Target, a DUF7344 domain-containing protein from Natronoarchaeum: MTDIRSTGGVPESADESATDSEQQRDLLARLQDAEPTDAGIDELFGALASPRRRHVAAYVDERGDATLDDLAEHVAECESPDRPSSNSVKLALHHADIPRLVDADLLAYGDDNHRVERGDRLAAVASPE

Starting design, a 63-residue minibinder: SYLMEKLYKLLEIAEKNDNEEATFELKNAIEFAENGKMSEEQIERFIKKKKKDMKKYYKDLLQ

A model of the two together, with the target as the first chain:
Amino acid sequence: MTDIRSTGGVPESADESATDSEQQRDLLARLQDAEPTDAGIDELFGALASPRRRHVAAYVDERGDATLDDLAEHVAECESPDRPSSNSVKLALHHADIPRLVDADLLAYGDDNHRVERGDRLAAVASPE
Amino acid sequence: SYLMEKLYKLLEIAEKNDNEEATFELKNAIEFAENGKMSEEQIERFIKKKKKDMKKYYKDLLQ
């Protein structure tokens, strides 16, 4: 039928990293097809309106879990033009971004061990493993 | 439809004013609505909230 390009993927726009854009677009498509959770759909859009929060959600979607330190390092790398310190990112994630993502059912967060896992929305669209 | 027309109008305003977060939210709301993933009630609530959120920057758009 068509040639072998069907599994090689289509490159993303050069605006963002092709890998990051593909991960975020794929995640949004899967969330669109999923059943609603307890959180409202408008909370989902708001939680993912920040580029930082999209990087976090996509990372946890792919990895299944992460420590706060892992996320802070990942975000600092993704924000390379500004290159915030991993420590300042960690504080913002802990106090603002992760709670916003938890409220949207995208993440679950252990305050005492600073471990992040998929929340109900991500679990619902995760690949089986 | 009337609700979709409102969504596209808000998107145009968000884009013209370089409001990246509102643009992202509106593009996704439009896509979900077009694919039947939002009820009319959900779309109305989203529009109301977005108009309120954008009011600070766009007084004239809130006819």

The site is largely helical. Target L28, I41, L44, F45, L48 and A49 offer a hydrophobic surface, with polar Q32, D42 and R54 alongside. The binder meets it mainly through helix 2, supported by the following loop and helix 3. All structures and binding effects here come from computation, not measurement.

## Candidate 1: F24Y and E25R

Owing to F24Y and E25R, the complex is predicted to weaken greatly. Binder F24 rests against target L28, L48, A49 and R54, and binder E25 against F45, G46 and A49. The variant has no reliable pose, so either the added hydroxyl or the charge reversal could be responsible.

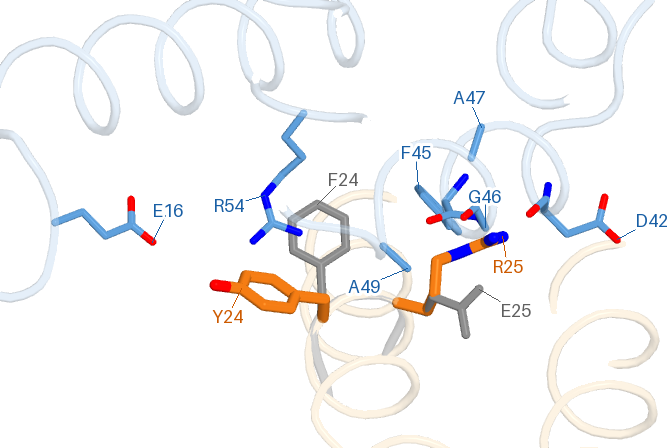
F24Y and E25R overlaid on the lead's pose near target F45, A49 and R54, with old side chains gray, new ones orange and target residues blue. Here and below, any dashes link polar atoms that lie close in one sampled model; the discussion ignores those that don't recur across predictions.

## Candidate 2: F46K

Introduced into helix 3, F46K severely compromises predicted affinity. Binder F46 lies against target F45, and with lysine no convincing complex forms. A flexible, charged side chain is probably a poor partner for that ring.

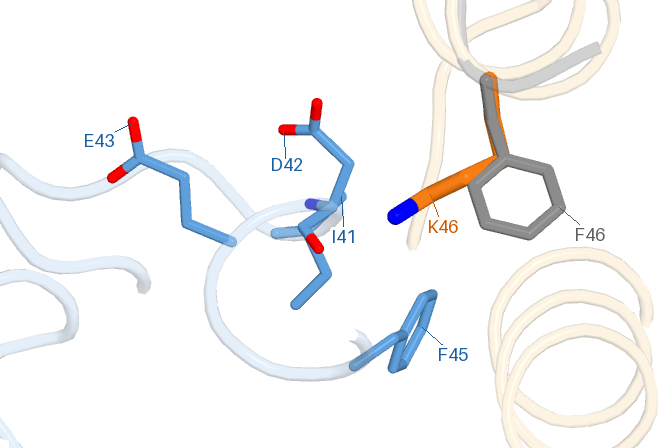
F46K overlaid on the lead's pose near target I41, D42 and F45.

## Candidate 3: E31N and F32M

The computed binding call for E31N and F32M is a large loss. Binder E31 touches target Q32, while binder F32 spans Q32, I41, L44 and F45. The variant's placement is uncertain. Methionine may lack the flat surface needed, but its effect is not isolated.

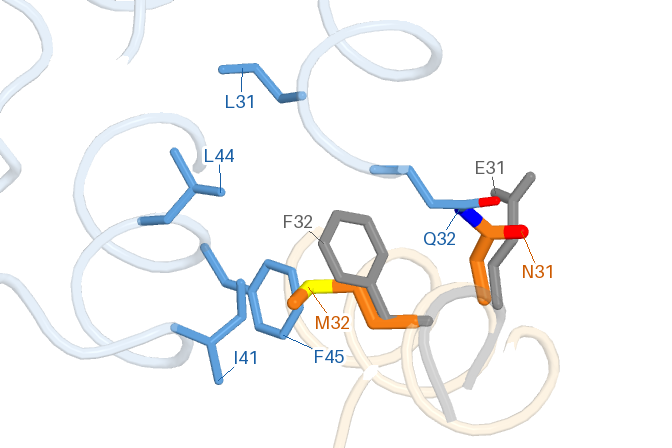
E31N and F32M overlaid on the lead's pose near target Q32, I41 and F45.

## Candidate 4: E21I and F32G

With E21I and F32G, the modelled complex weakens sharply and has no settled pose. Binder E21 touches only target A49. Glycine is the likelier culprit, since it removes the ring at binder position 32 and tends to destabilize helices.

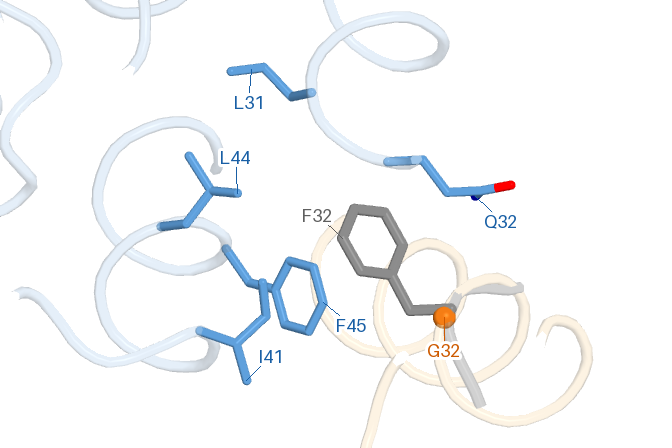
F32G overlaid on the lead's pose near target I41, L44 and F45.

## Candidate 5: A29E and E31K

Together, A29E and E31K give a much poorer expected affinity, with no dependable pose. Binder A29 sits against target F45, where a larger, charged group may not fit. The charge reversal beside target Q32 could also contribute.

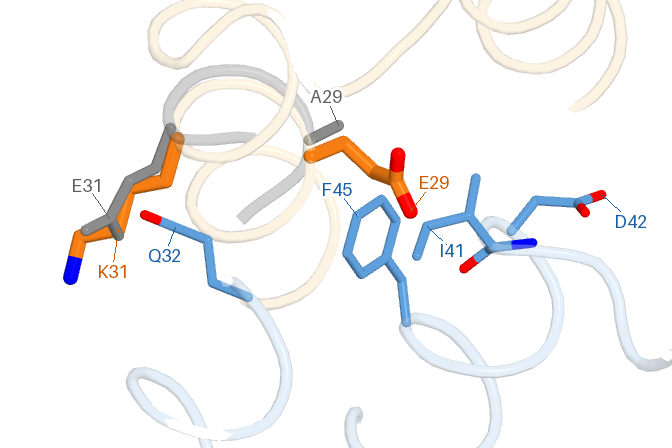
A29E and E31K overlaid on the lead's pose near target Q32 and F45.

## Candidate 6: Q42R

For Q42R, the binding prediction is a heavy loss. Binder Q42, in helix 3, only grazes target I41, yet the variant cannot be placed with confidence. So faint a contact does not explain the result.

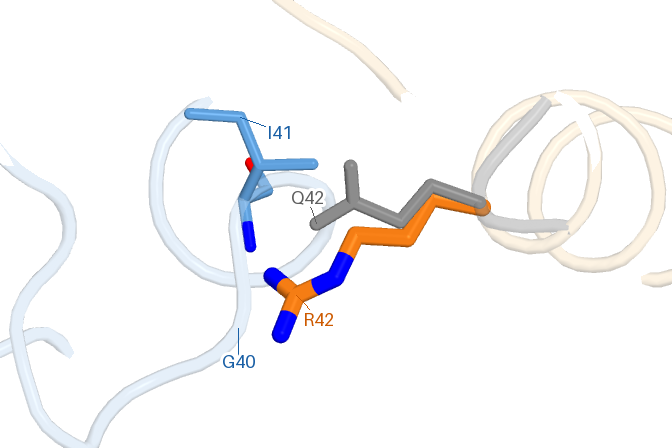
Q42R overlaid on the lead's pose near target G40 and I41.

## Candidate 7: F32Y

Owing to F32Y, the complex is predicted to strengthen. Tyrosine keeps target Q32 and I41 but leaves L44 and F45. Binder A29, M38 and F46 also lose target F45, while binder F24 gains it and binder N28 forms hydrogen bonds to target Q32. These new contacts may outweigh the lost packing. This becomes the current lead.

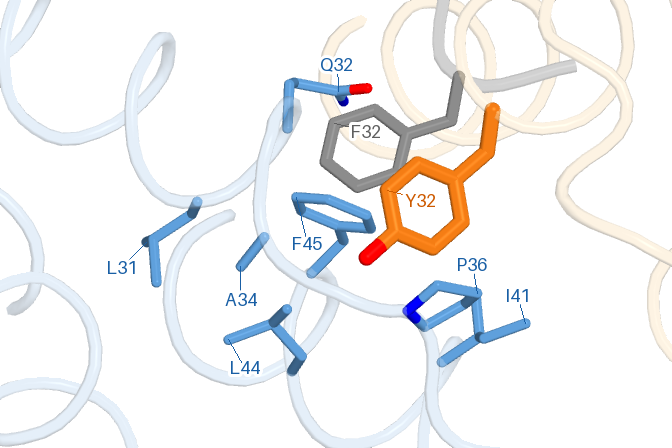
F32Y near target Q32, I41, L44 and F45.

## Candidate 8: E31Y

Introduced alone, E31Y leaves computed affinity badly compromised. Binder E31 lies against target Q32, and tyrosine there yields no trustworthy pose. A bulky, rigid ring may fit this position poorly.

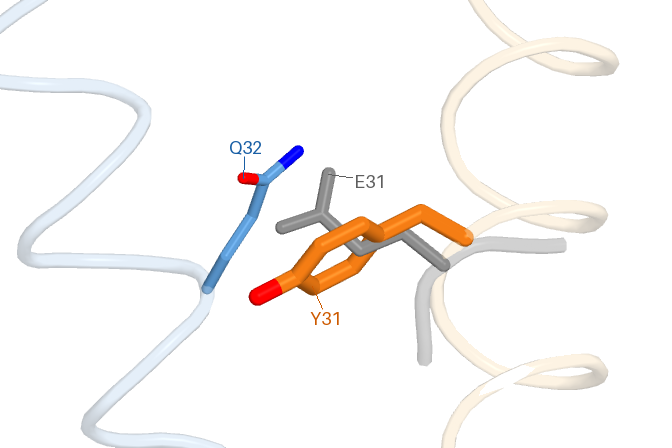
E31Y beside target Q32.

## Candidate 9: E31L and Y32W

The predicted binding call for E31L and Y32W is a large gain. The pose shifts, and binder position 31 trades target Q32 for I4 and G8. Tryptophan keeps target Q32 and I41, recovers L44 and F45, and adds target L31.

Binder A29 regains target F45, and binder K37 touches Q32 and forms a salt bridge with D33. Binder F24 loses F45, and N28 loses its hydrogen bonds to Q32. Broader hydrophobic coverage plausibly explains the gain, though neither substitution can be credited alone. Both pass into the current lead.

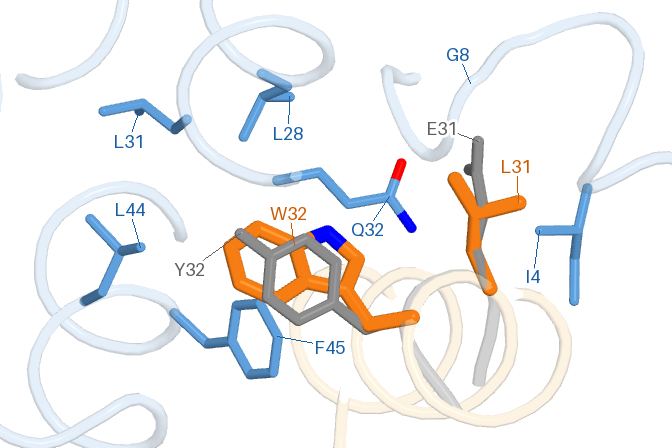
E31L and Y32W near target I4, G8, L31 and F45, with the old binder overlaid on the new pose.

## Candidate 10: E21Y and F24N

With E21Y and F24N, the modelled complex is far weaker and lacks a reliable pose. Binder E21 touches target A49, and binder F24 now reaches G9 and P11 besides L28, L48, A49 and R54. Small, polar asparagine probably cannot replace that packing, though the tyrosine may also matter.

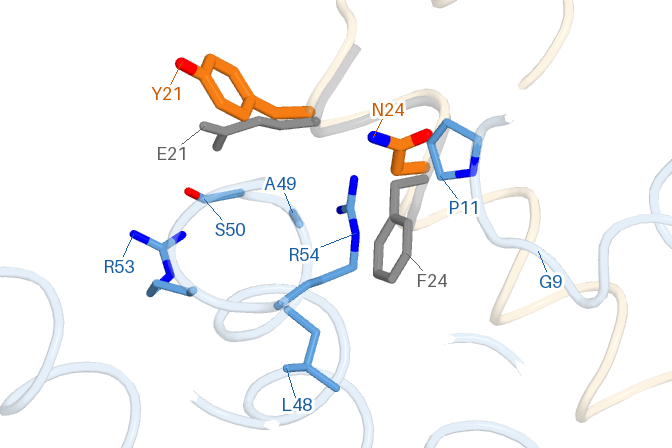
E21Y and F24N overlaid on the lead's pose near target P11, A49 and R54.

## Candidate 11: E15I and K37R

Introducing E15I and K37R lowers expected affinity. Binder position 15, in helix 1, loses a faint touch on target T2. In the loop, arginine preserves lysine's packing on target Q32 and salt bridge with D33. The contacts offer little explanation.

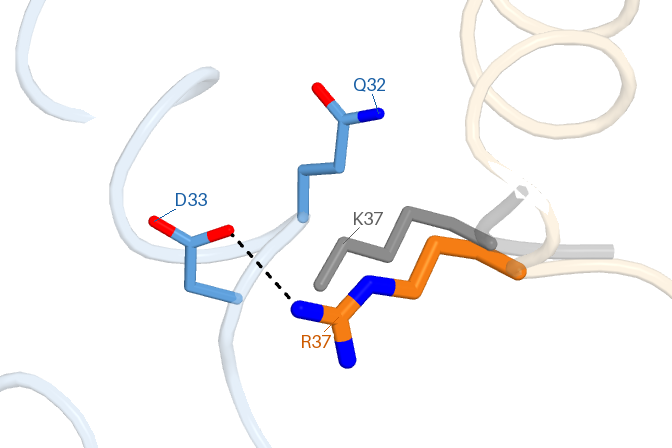
K37R near target Q32 and D33.

## Candidate 12: E15T and K27R

The computed call for E15T and K27R is a large loss of binding. Binder K27 lies against target I4, presumably through its hydrocarbon stem, whereas neither new residue holds a lasting contact. Losing I4 may matter, but position 15 changes too.

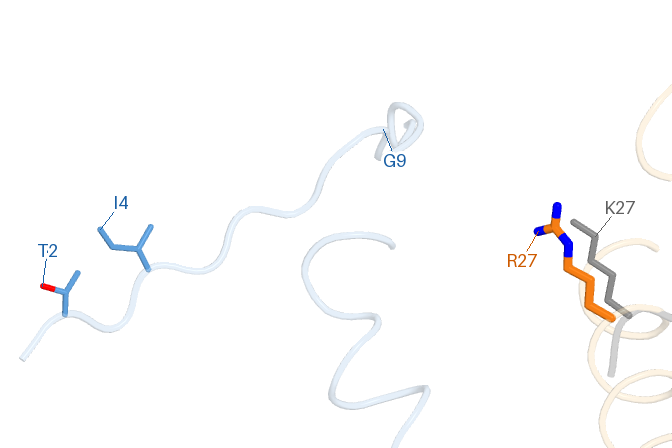
K27R near target T2, I4 and G9.

## Candidate 13: L11V and E25D

Owing to L11V and E25D, the predicted complex weakens greatly, and its pose is uncertain. Binder L11 only brushes target I4, while binder E25 covers F45, G46 and A49. Aspartate keeps the charge with less reach, and both replacements suit helices less well.

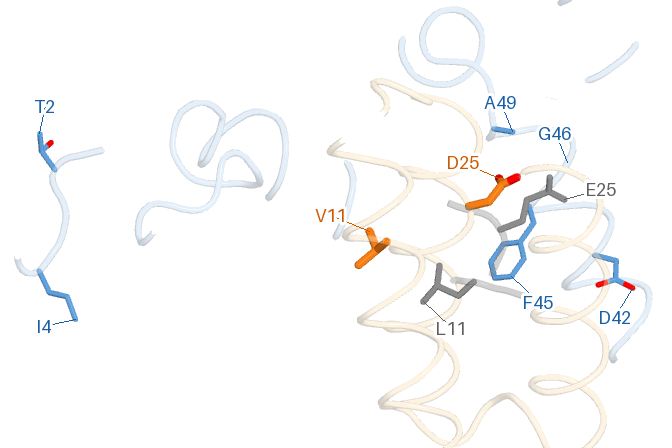
L11V and E25D near target I4, F45 and A49.

## Candidate 14: F24Y and E34P

Placed in helix 2, F24Y and E34P severely reduce predicted affinity, leaving no credible pose. Proline cannot keep binder E34's salt bridge with target R5 and may distort the helix. Tyrosine adds a hydroxyl to F24's largely nonpolar surroundings, but again is not tested alone.

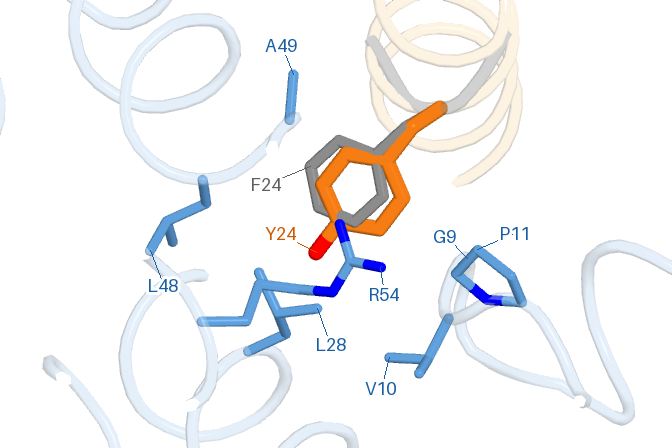
F24Y overlaid on the lead's pose near target P11, L28 and L48.

## Candidate 15: F24L

The modelled binding call for F24L is a steep loss, with no well-defined pose. This single substitution shows that hydrophobicity alone is insufficient here. Phenylalanine's size and shape probably let it bridge target G9 and P11 to L48 and A49.

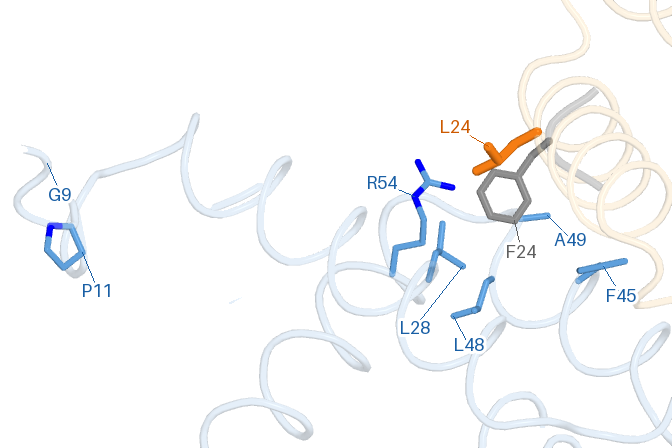
F24L near target G9, P11, L48 and A49.

## Candidate 16: R45K and L61V

With R45K and L61V, the complex is predicted to strengthen. Neither helix 3 position contacts the target steadily, before or after, and binder K49 even loses its salt bridge with target D42. The contacts do not account for the gain. Both substitutions join the current lead.

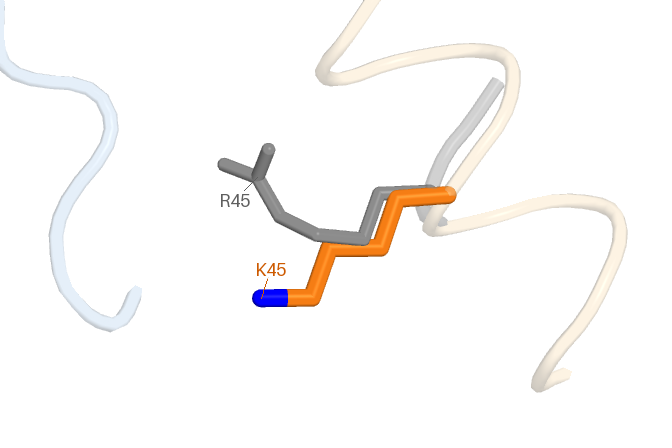
R45K, with no target residue near enough to draw.

## Candidate 17: E25P

Introduced into the binder, E25P gives a far lower computed affinity. Proline keeps target F45 and G46 but loses A49, and the pose shifts. Binder E21 trades A49 for salt bridges with target R53 and R100, while binder F24 gains F45 but leaves G9 and P11. Proline may disturb helix 2, and the new salt bridges do not compensate.

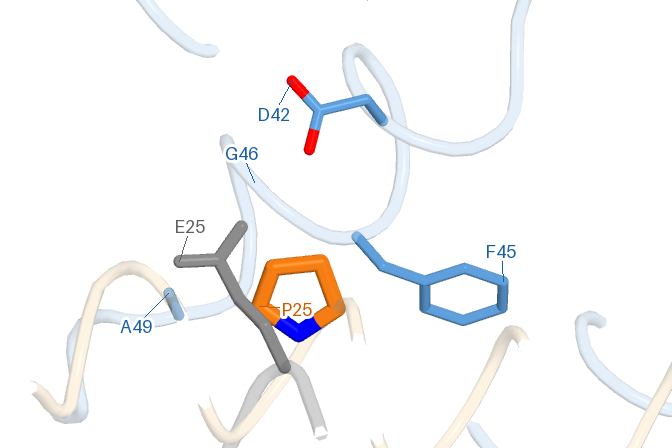
E25P near target F45, G46 and A49.

## Candidate 18: E21M and E25L

The binding prediction for E21M and E25L is a large loss. Methionine retains target A49, but leucine exchanges G46 and A49 for I41 and D42, keeping F45. Binder F24 loses P11, A29 loses F45, and binder L31 loses G8. Binder F24 gains F45, and N28 and L31 gain target Q32, but the rearranged packing apparently fits less well.

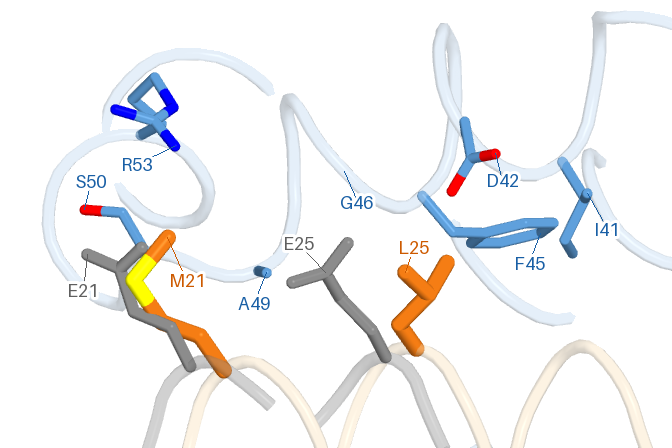
E21M and E25L near target I41, F45 and A49.

## Candidate 19: I30D and L31Q

Owing to I30D and L31Q, the modelled complex weakens sharply. Binder position 30 loses target I4, and position 31 trades packing on R5 and G8 for a hydrogen bond to Q32. Binder K27 also loses I4, and E34 its salt bridge with R5. The polar pair seems to release the target's N-terminal segment.

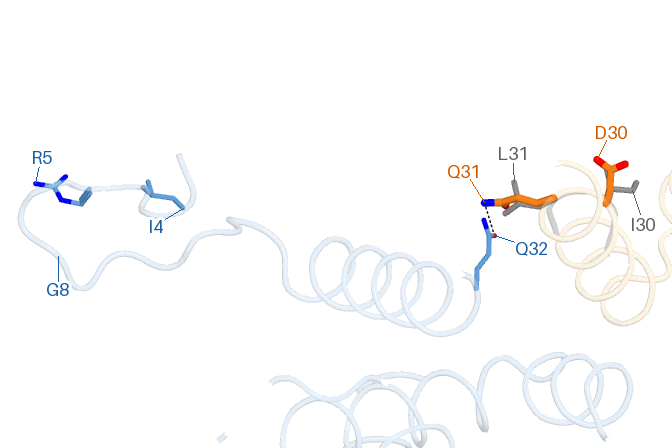
I30D and L31Q near target I4, R5, G8 and Q32.

## The resulting design

The best design is candidate 16, carrying E31L, F32W, R45K and L61V: SYLMEKLYKLLEIAEKNDNEEATFELKNAILWAENGKMSEEQIEKFIKKKKKDMKKYYKDVLQ

Its interface is confidently modelled, and its predicted binding is far better than the starting design's.

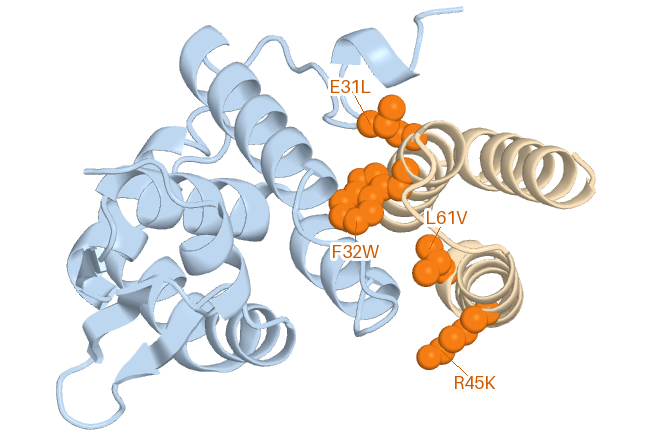
The final complex, target pale blue and binder pale orange, with side chains that differ from the start as orange spheres.

## What this target wants

The predictions favor two aromatic anchors on binder helix 2. Phenylalanine at 24 bridges target G9, P11, L28, L48, A49 and R54. Tryptophan at 32, introduced with leucine at 31, covers target L31, Q32, I41, L44 and F45. Binder E25, N28, A29, M38 and F46 also surround target F45. Glutamate at 25 is favored, as every variant replacing it fares far worse.

The target's N-terminal segment appears to want nonpolar packing from binder I30, L31 and the stem of K27, edged by a salt bridge from E34 and a hydrogen bond from N35 to target R5.

The predictions argue against shrinking either anchor, putting proline in helix 2, or placing lysine at 46 or tyrosine at 31. More tentatively, since these changes come in pairs, they disfavor glutamate at 29 and polar replacements at 30 and 31.